# A minibinder on the helical surface of Csm2

The binder covers a largely helical surface of the CRISPR system Cms protein Csm2 from Bacillota, where leucine, alanine and tyrosine side chains form a nonpolar patch bordered by charged residues. Nothing here is measured in an assay: all structures and effects on binding are model predictions.

Target sequence: MGYDARNNRSWGNGGQGRRQGYTTEAEPQIEISLAKHYCNKGQMLLPNGTADVYAGKFRNITNHQLRKILDQIKNFKSQSGKENFEKVRSQLFFLLPMAAYNAGRDRNLKPLYDFLHRHINEKSICEKQDLDVLDELFTSIIAYHAYNKVKG

Starting binder sequence: NSFSMSSEEMMKILSKFLDRIQEAFESIEEGNPEGLDEEIEKIYDILEELLEEASSEEEKEVIRFFMDMVEAIMKELQ

Structure prediction before any mutation:
């Protein structure tokens, strides 16, 4: 089920009944390299896969806002080399406090912060290949997002 | 029935497609309409080639979906 009929308003109203749709904690961080976590590219990139699901969660974020994040990921990826990877990774981590700040000002951006927090940490981004995976995943999310705006 | 060989071929397809999509997004951010037109043409060329090379109906359906996706992206970004 790619897009849930429940939106942010329904999310806040889900208190009756069992704990279906209820969560008390942020999603857990990915604690292995992204290249290993997303070794099955089909599950990541094909319809109803990970990217498609995140595109649905980003419904209330503009495609332009998402492309700005992609540009930053591309810039970090292009700057990464053998000698400077740890420095580039530290700069990539600054996306998190900036995304948190933006989500505090615009609650529609909360799912984007949650995504970045889950995927960007010292365990998930160990080497350049992990940046390649992050780039692929986020590019695919933006493509599905554009598709969803047009088709439905 | 294993999806491993089909998945590997499909993953190569997806990787090339995403590289071109990324370049198309870059051309849009740079305000470069000629660059965008070039990347769109390359994307369709890749998808048509892959549709010809696809060995299963499942692969063809995915490729056709991505062709629809490219069209939708262009409409969203107009």
């Amino acid at each position: 089920m790619g897009y849930d009929a429940r939106n942010n308003r329904s999310w806040g109203n889900g208190g009756q009944g069992r704990r279906q749709g209820y969560t008390t904690e942020a999603e857990p961080q990915i604690e292995i390299s992204l290249a290993k976590h997303y070794c099955n590219k089909g599950q990541m990139l094909l319809p109803n896969g990970t990217a498609d699901v995140y595109a649905g969660k980003f419904r209330n974020i503009t495609n332009h806002q998402l492309r700005k994040i992609l540009d930053q990921i591309k810039n970090f990826k292009s700057q990464s080399g053998k000698e400077n990877f740890e420095k580039v990774r530290s700069q990539l981590f600054f996306l998190l406090p900036m995304a948190a700040y933006n989500a505090g000002r615009d609650r529609n951006l909360k799912p984007l912060y949650d995504f970045l927090h889950r995927h960007i940490n010292e365990k998930s981004i160990c080497e350049k290949q992990d940046l390649d995976v992050l780039d692929e995943l986020f590019t695919s999310i933006i493509a599905y997002h554009a598709y969803n705006k047009v088709k439905g | 029935n294993s999806f491993s060989m089909s998945s590997e071929e499909m993953m190569k397809i997806l990787s090339k497609f995403l590289d071109r999509i990324q370049e198309a997004f870059e051309s849009i951010e740079e305000g470069n309409p000629e660059g965008l037109d070039e990347e769109i043409e390359k994307i369709y060329d890749i998808l048509e080639e892959l549709l010809e090379e696809a060995s299963s109906e499942e692969e063809k359906e995915v490729i056709r979906f991505f062709m629809d996706m490219v069209e939708a992206i262009m409409k969203e970004l107009q």

The 78-residue starting design meets the target with helices 1 and 3. On helix 1, Met11, Leu14, Leu18, Ile21 and Phe25 supply nonpolar contacts, while Glu26 and Glu29 pair with target Lys74 and Arg67, respectively. On helix 3, Phe65 and Met69 lie against target Tyr144 and Tyr147. Each step makes one or more changes to the template, the best design so far, and is judged against it.

## Helix 3 and the target tyrosines

Step 1, p.Lys75Arg, ranks worse than the template. Binder Lys75 rests against target Val150, and the variant has no reliable modelled placement. Arginine keeps the charge, so its broader end group may be the difficulty, but no new contacts are available to confirm this.

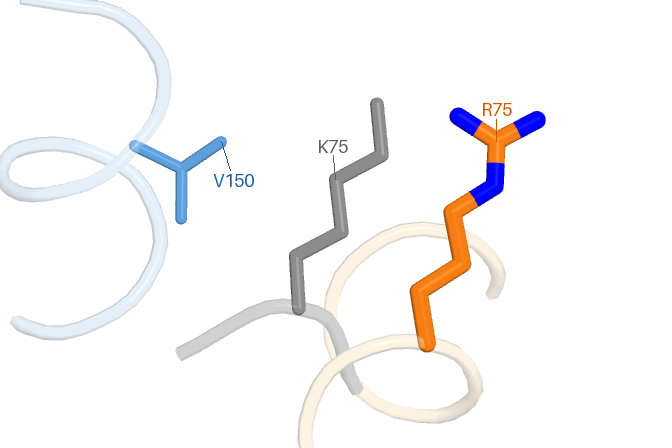
Binder p.Lys75Arg is overlaid on the earlier pose near target Val150, with the old side chain gray, the new one orange and the target blue. Here and below, any dashes link polar atoms that lie close in one sampled model; the text follows the consensus of the predictions, so the two can differ.

In step 2, p.Phe65Ile is predicted to weaken binding. Binder Phe65 lies among target Pro47, Tyr144 and Tyr147, whereas the isoleucine variant cannot be placed with confidence. A branched aliphatic side chain is plausibly a poor substitute for a flat face among these rings.

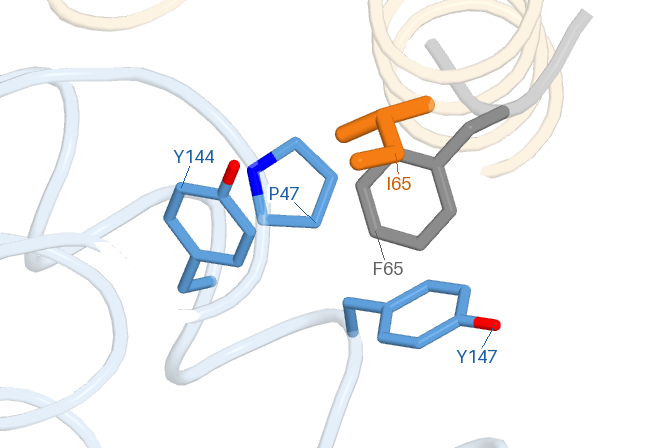
Binder p.Phe65Ile is overlaid on the earlier pose with target Pro47, Tyr144 and Tyr147.

Step 3 makes p.Phe65Ala, which is computed to be unfavorable. The ring that meets the target proline and tyrosines is gone, and the docking is uncertain. Together with step 2, this suggests that the site needs the reach and shape of phenylalanine as well as nonpolar character.

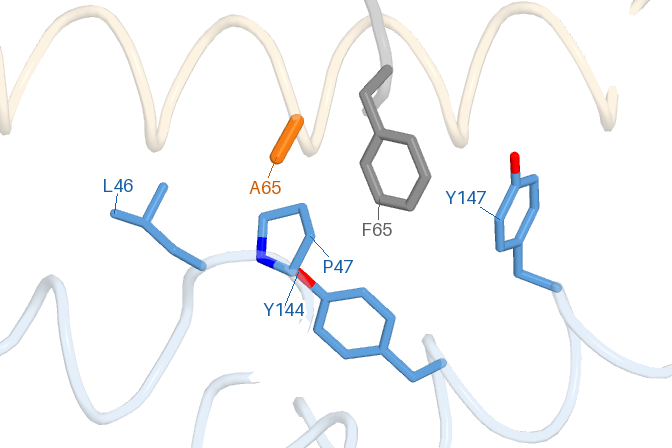
Binder p.Phe65Ala appears with target Leu46, Pro47, Tyr144 and Tyr147.

## Helix 1 and helix 3 together

Step 4 combines p.Ser15Tyr, p.Leu18Glu and p.Lys75Arg and ranks worse. In the template, Ser15 grazes target Glu136, Leu18 contacts target Leu45, Glu136 and Ser140, and Lys75 meets target Val150. No dependable complex emerges. A carboxylate at binder position 18 could repel target Glu136, although p.Lys75Arg is already unfavorable alone.

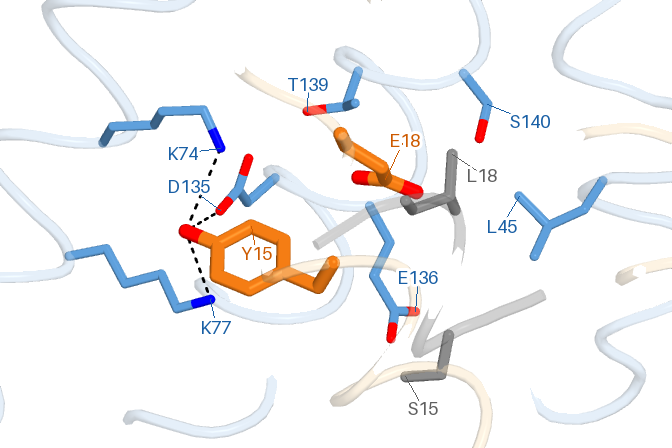
Binder p.Leu18Glu and p.Ser15Tyr are shown with target residues including Leu45, Glu136 and Ser140.

The changes of step 5, p.Glu26Gly, p.Glu29Tyr and p.Leu77Phe, are predicted to weaken binding. They remove the acids that pair with target Lys74 and Arg67 and enlarge a residue that only brushes target Asn63 and Arg67. The new arrangement is unresolved. Lost charge pairing and a helix loosened by glycine are both possible causes.

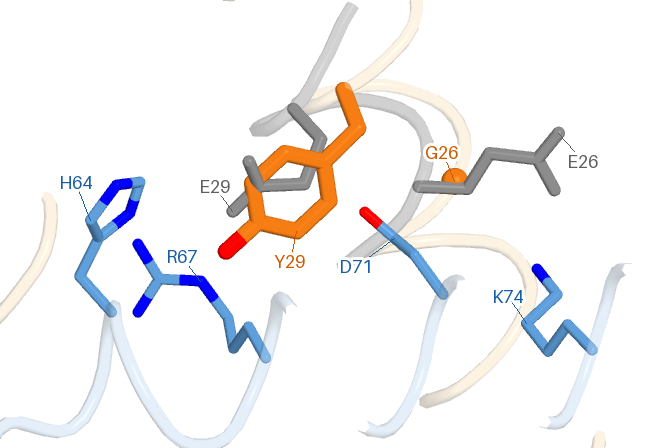
Binder p.Glu29Tyr and p.Glu26Gly are superposed on the earlier pose beside target His64, Arg67, Asp71 and Lys74.

Step 6, with p.Gln22His, p.Glu26Leu and p.Met69Gly, is computed to be unfavorable. Binder Gln22 hydrogen-bonds to target Asp135, Glu26 pairs with target Lys74, and Met69 covers target Ala143, Tyr144 and Tyr147. The variant finds no convincing position. Glycine would leave a gap over the nonpolar patch, but that cost cannot be separated from the polar changes.

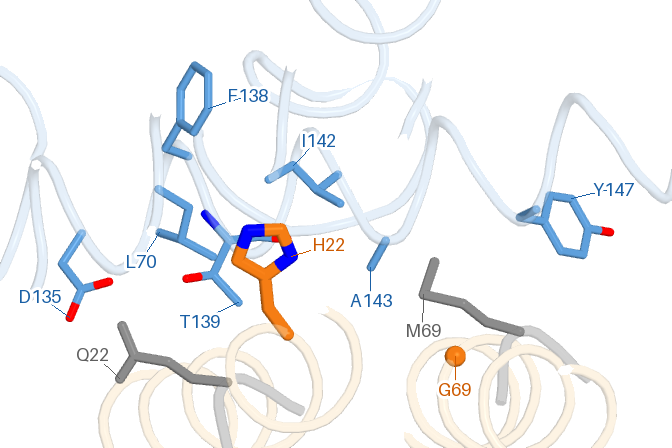
Binder p.Gln22His and p.Met69Gly are set on the earlier pose with target residues including Asp135, Ala143 and Tyr147.

With p.Met11Gln, p.Asp68Val and p.Lys75Phe, step 7 ranks worse. Template Met11 lies on target Lys41 and Gly42, Asp68 skims target Tyr147 and Lys151, and Lys75 touches target Val150. A nonpolar contact residue becomes polar while charged residues become hydrophobic. Without a trustworthy pose, the cause remains open.

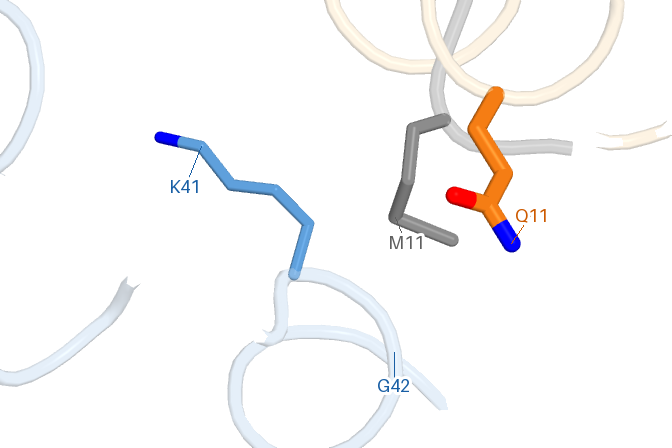
Binder p.Met11Gln is overlaid on the earlier pose at target Lys41 and Gly42.

Step 8 introduces p.Met11Phe, p.Leu14Lys and p.Glu76Gln, and binding is predicted to weaken. In the template, Met11 meets target Lys41 and Gly42, Leu14 meets target Leu45 and Leu46, and Glu76 meets target Ala146 and Lys149. The variant's placement is doubtful. A lysine facing leucines is a plausible liability, though it is not tested alone.

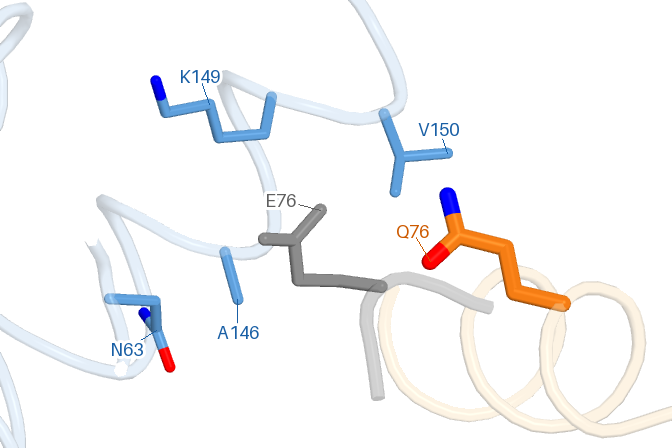
Binder p.Glu76Gln is superposed on the earlier pose with target Asn63, Ala146, Lys149 and Val150.

## Around the target's C-terminal helix

Step 9, p.Glu76Tyr, is computed to be unfavorable. Binder Glu76 lies against target Ala146 and Lys149, and the tyrosine variant has no well-defined docking. Like the glutamine of step 8, tyrosine removes a negative charge near that lysine, which may matter in this template.

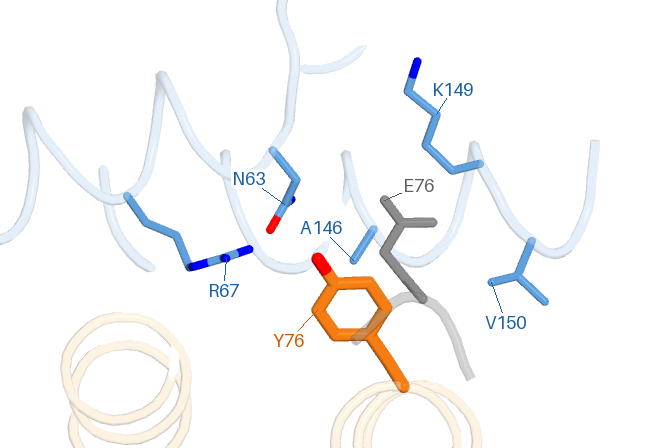
Binder p.Glu76Tyr is set on the earlier pose near target residues including Ala146, Lys149 and Val150.

In step 10, p.Ala72Ile ranks worse. The methyl group of binder Ala72 fits against target Tyr147 and Val150. Isoleucine yields no reliable complex, perhaps because its bulk holds the helices apart.

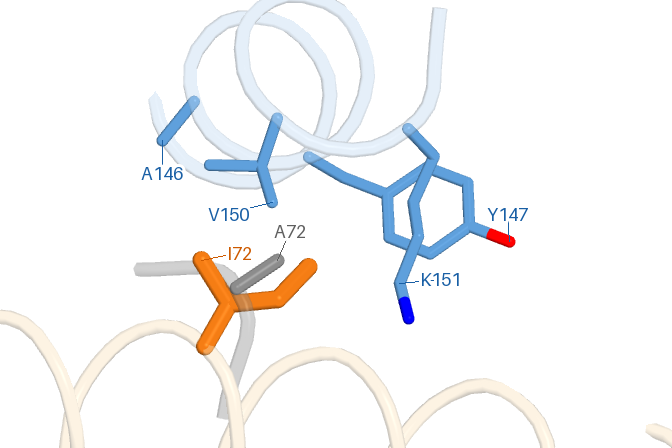
Binder p.Ala72Ile is overlaid on the earlier pose with target Ala146, Tyr147, Val150 and Lys151.

The change in step 11, p.Phe25Asn, is predicted to weaken binding. Binder Phe25 leans on target Arg67 and Ile142, and the variant's position is uncertain. A short polar amide probably cannot replace the ring's broad nonpolar surface.

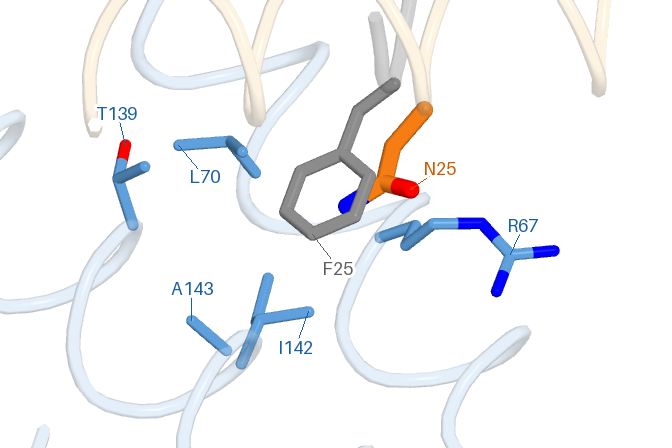
Binder p.Phe25Asn is superposed on the earlier pose near target residues including Arg67 and Ile142.

Step 12 makes p.Phe66Arg and ranks worse. Binder Phe66 has only a glancing contact with target Tyr144, and the variant is not confidently docked, so the contacts explain little. The charge might disturb the binder's own packing.

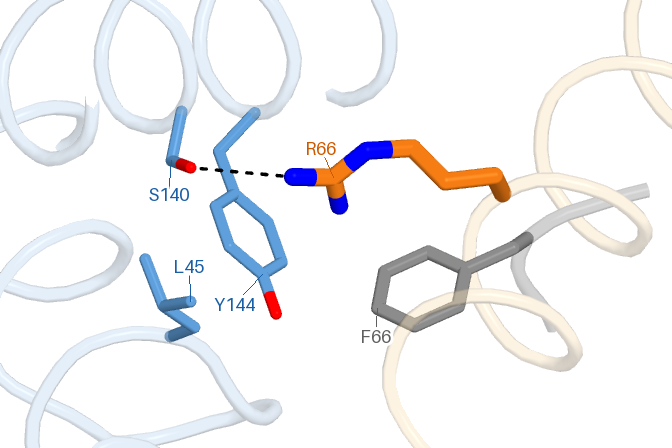
Binder p.Phe66Arg appears with target Leu45, Ser140 and Tyr144.

## Helix 1 and the charged border

Step 13 joins p.Ser15Ile, p.Leu18Glu and p.Glu29Lys, a set computed to be unfavorable. No credible pose results. Judged from the template, binder Glu18 would approach target Glu136, which Ser15 also skims, and binder Lys29 would face target Arg67. Either repulsion could contribute. The starting design remains the template.

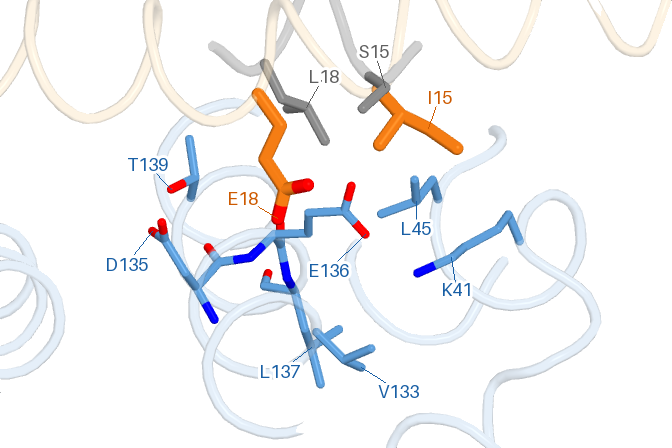
Binder p.Leu18Glu and p.Ser15Ile are overlaid on the earlier pose with target residues including Leu45, Glu136 and Thr139.

Step 14, p.Glu29Asp, ranks far better. Binder Asp29 keeps the salt bridge to target Arg67 and also packs against it, despite lying near the like charge of target Asp71. Elsewhere, binder Glu23 gains a salt bridge to target Lys74, and binder Glu61 and Phe65 reach target Tyr3 and Arg6, respectively. Aspartate is one methylene shorter than glutamate, which may let the helix settle more closely while preserving the charge pair. The change is carried into the template.

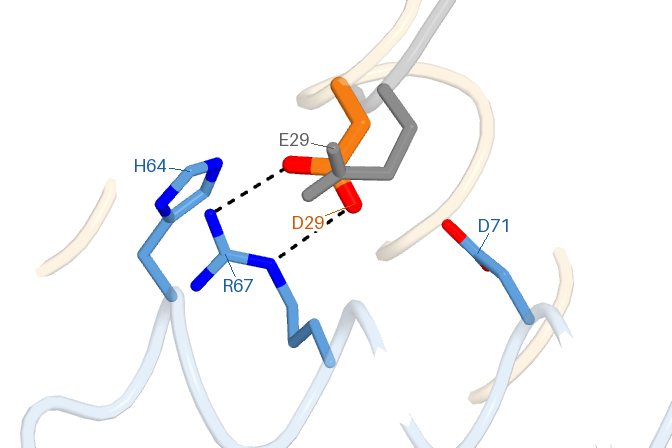
Binder p.Glu29Asp is shown with target His64, Arg67 and Asp71.

In step 15, p.Asp19Ser, p.Gln22Ala and p.Glu26Thr are together predicted to strengthen binding greatly. Beforehand, binder Asp19 has no steady contact, Gln22 hydrogen-bonds to target Lys74, Asp135 and Thr139, and Glu26 pairs with target Lys74 while sitting near target Asp71. Afterwards the pose shifts: Ser19 brushes target Thr139, Ala22 rests on target Ala143, and Thr26 lies against target Arg67.

Other helix 1 residues change partners too. Binder Met11 gains target Leu45, Leu18 exchanges target Glu136 and Thr139 for Tyr144, and Ile21 moves from target Thr139 to Ala143. Smaller side chains appear to let the helix trade polar links for closer nonpolar packing, though no single change can be credited. All three enter the template.

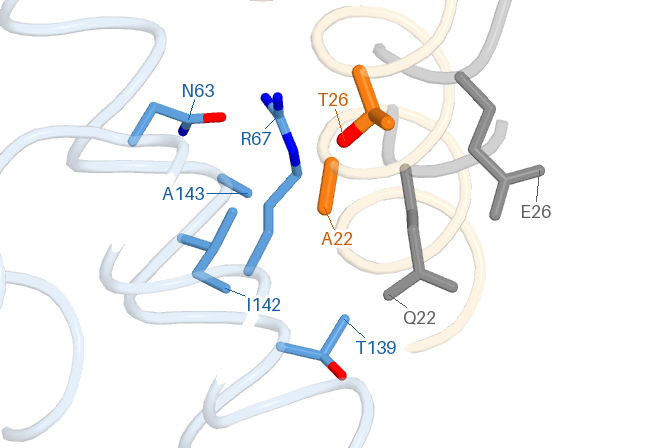
Binder p.Gln22Ala and p.Glu26Thr are shown, with the old binder laid onto the new pose, near target Asn63, Arg67, Thr139, Ile142 and Ala143.

## The nonpolar patch and the binder's periphery

Step 16 applies p.Leu18Met, p.Phe65Ile and p.Glu76Lys and ranks far worse. Binder Met18 keeps target Ser140 and Tyr144 but exchanges Leu45 for Ala143. Binder Ile65 retains target Pro47 and loses the tyrosines, while Lys76 contacts target Val150 as the glutamate does. Binder Met11 also loses target Gly42 and Leu46, and Ile21 loses target Ala143. The missing aromatic packing agrees with step 2, but may be only part of the cause.

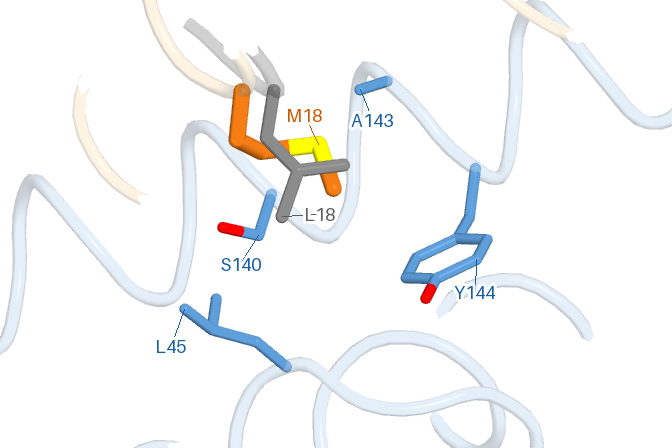
Binder p.Leu18Met appears with target Leu45, Ser140, Ala143 and Tyr144.

Step 17, comprising p.Phe3Lys, p.Leu18Met and p.Glu38Ala, is computed to be strongly unfavorable. Binder positions 3, in a loop, and 38, in helix 2, have no lasting target contact before or after. Met18 again trades target Leu45 for Ala143, while binder Ile21 and Met69 lose that alanine and Met69 also loses target Tyr144. Methionine at position 18 may displace its neighbors, although effects of the other changes on the fold are not excluded.

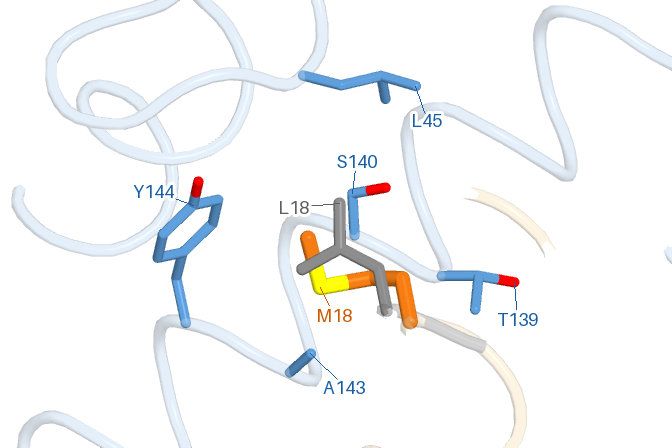
Binder p.Leu18Met is shown among target Leu45, Thr139, Ser140, Ala143 and Tyr144.

With p.Ser2Tyr, step 18 ranks about level with the template. Neither side chain at this loop position engages the target steadily, which fits the neutral result, although binder Glu76 loses its contact with target Val150. The change is not kept.

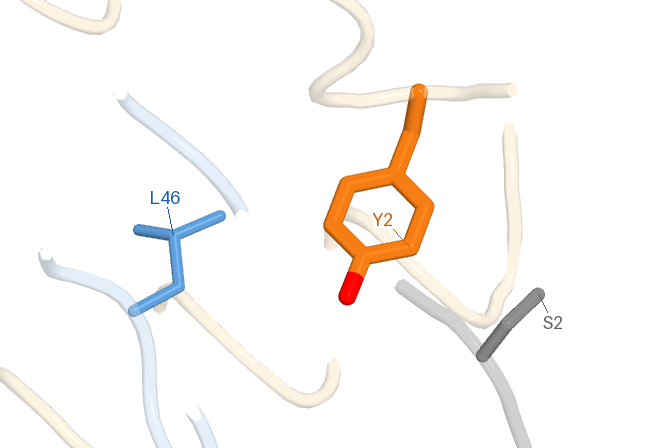
Binder p.Ser2Tyr is shown with target Leu46, the old binder laid onto the new pose.

Step 19 brings p.Ser15Leu, p.Asp37Glu and p.Ile40Ala, which are predicted to weaken binding greatly. Binder Ser15 hydrogen-bonds to target Glu136, as a leucine side chain cannot, while Asp37 and Ile40 in helix 2 have no stable target contact. The variant cannot be reliably positioned. The lost hydrogen bond or poorer packing within the binder could be responsible, and the template stands.

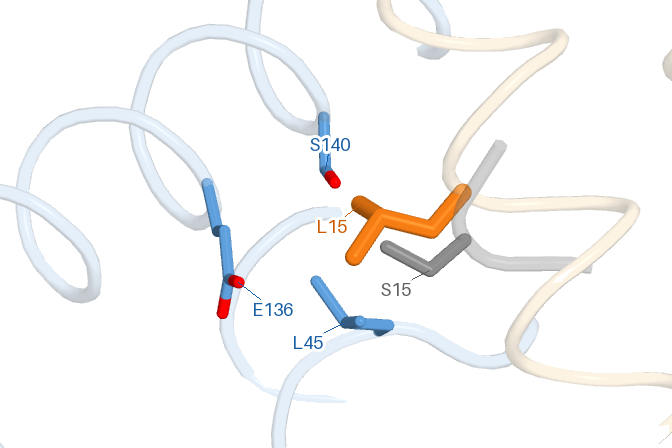
Binder p.Ser15Leu appears with target Leu45, Glu136 and Ser140.

## The whole interface

The best design carries p.Asp19Ser, p.Gln22Ala, p.Glu26Thr and p.Glu29Asp. It ranks far better than the start, and its interface is predicted with confidence.

Final binder sequence: NSFSMSSEEMMKILSKFLSRIAEAFTSIDEGNPEGLDEEIEKIYDILEELLEEASSEEEKEVIRFFMDMVEAIMKELQ

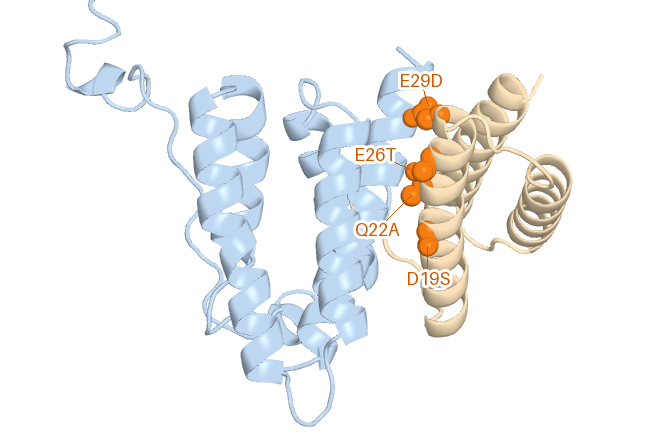
The final complex shows the target in pale blue and the binder in pale orange, with side chains that differ from the start as orange spheres.

The predictions favor a nonpolar binder face over target Leu45, Leu46, Pro47, Ala143, Tyr144 and Tyr147. Binder Met11, Leu18, Ile21, Val62, Phe65 and Met69 provide it. Single changes to the starting design support aromatic rings at binder positions 25, 65 and 66 and a small residue at 72. In the final pose, Phe25 lies on target Ala146, Tyr147 and Val150.

At the border, the predictions favor a short acid at binder position 29 against target Arg67, the only gain traced to a single change. They also favor the compact Ser19, Ala22 and Thr26 as a group, and are consistent with keeping Ser15 as a hydrogen-bond donor to target Glu136.

The predictions disfavor replacing those aromatic rings with the non-aromatic residues tried, enlarging Ala72, and placing arginine at binder position 75 or tyrosine at 76. On the less direct evidence of combined changes, they also argue against charge at positions 14 or 18, methionine at 18, glycine in the contact helices and loss of the acid at 29.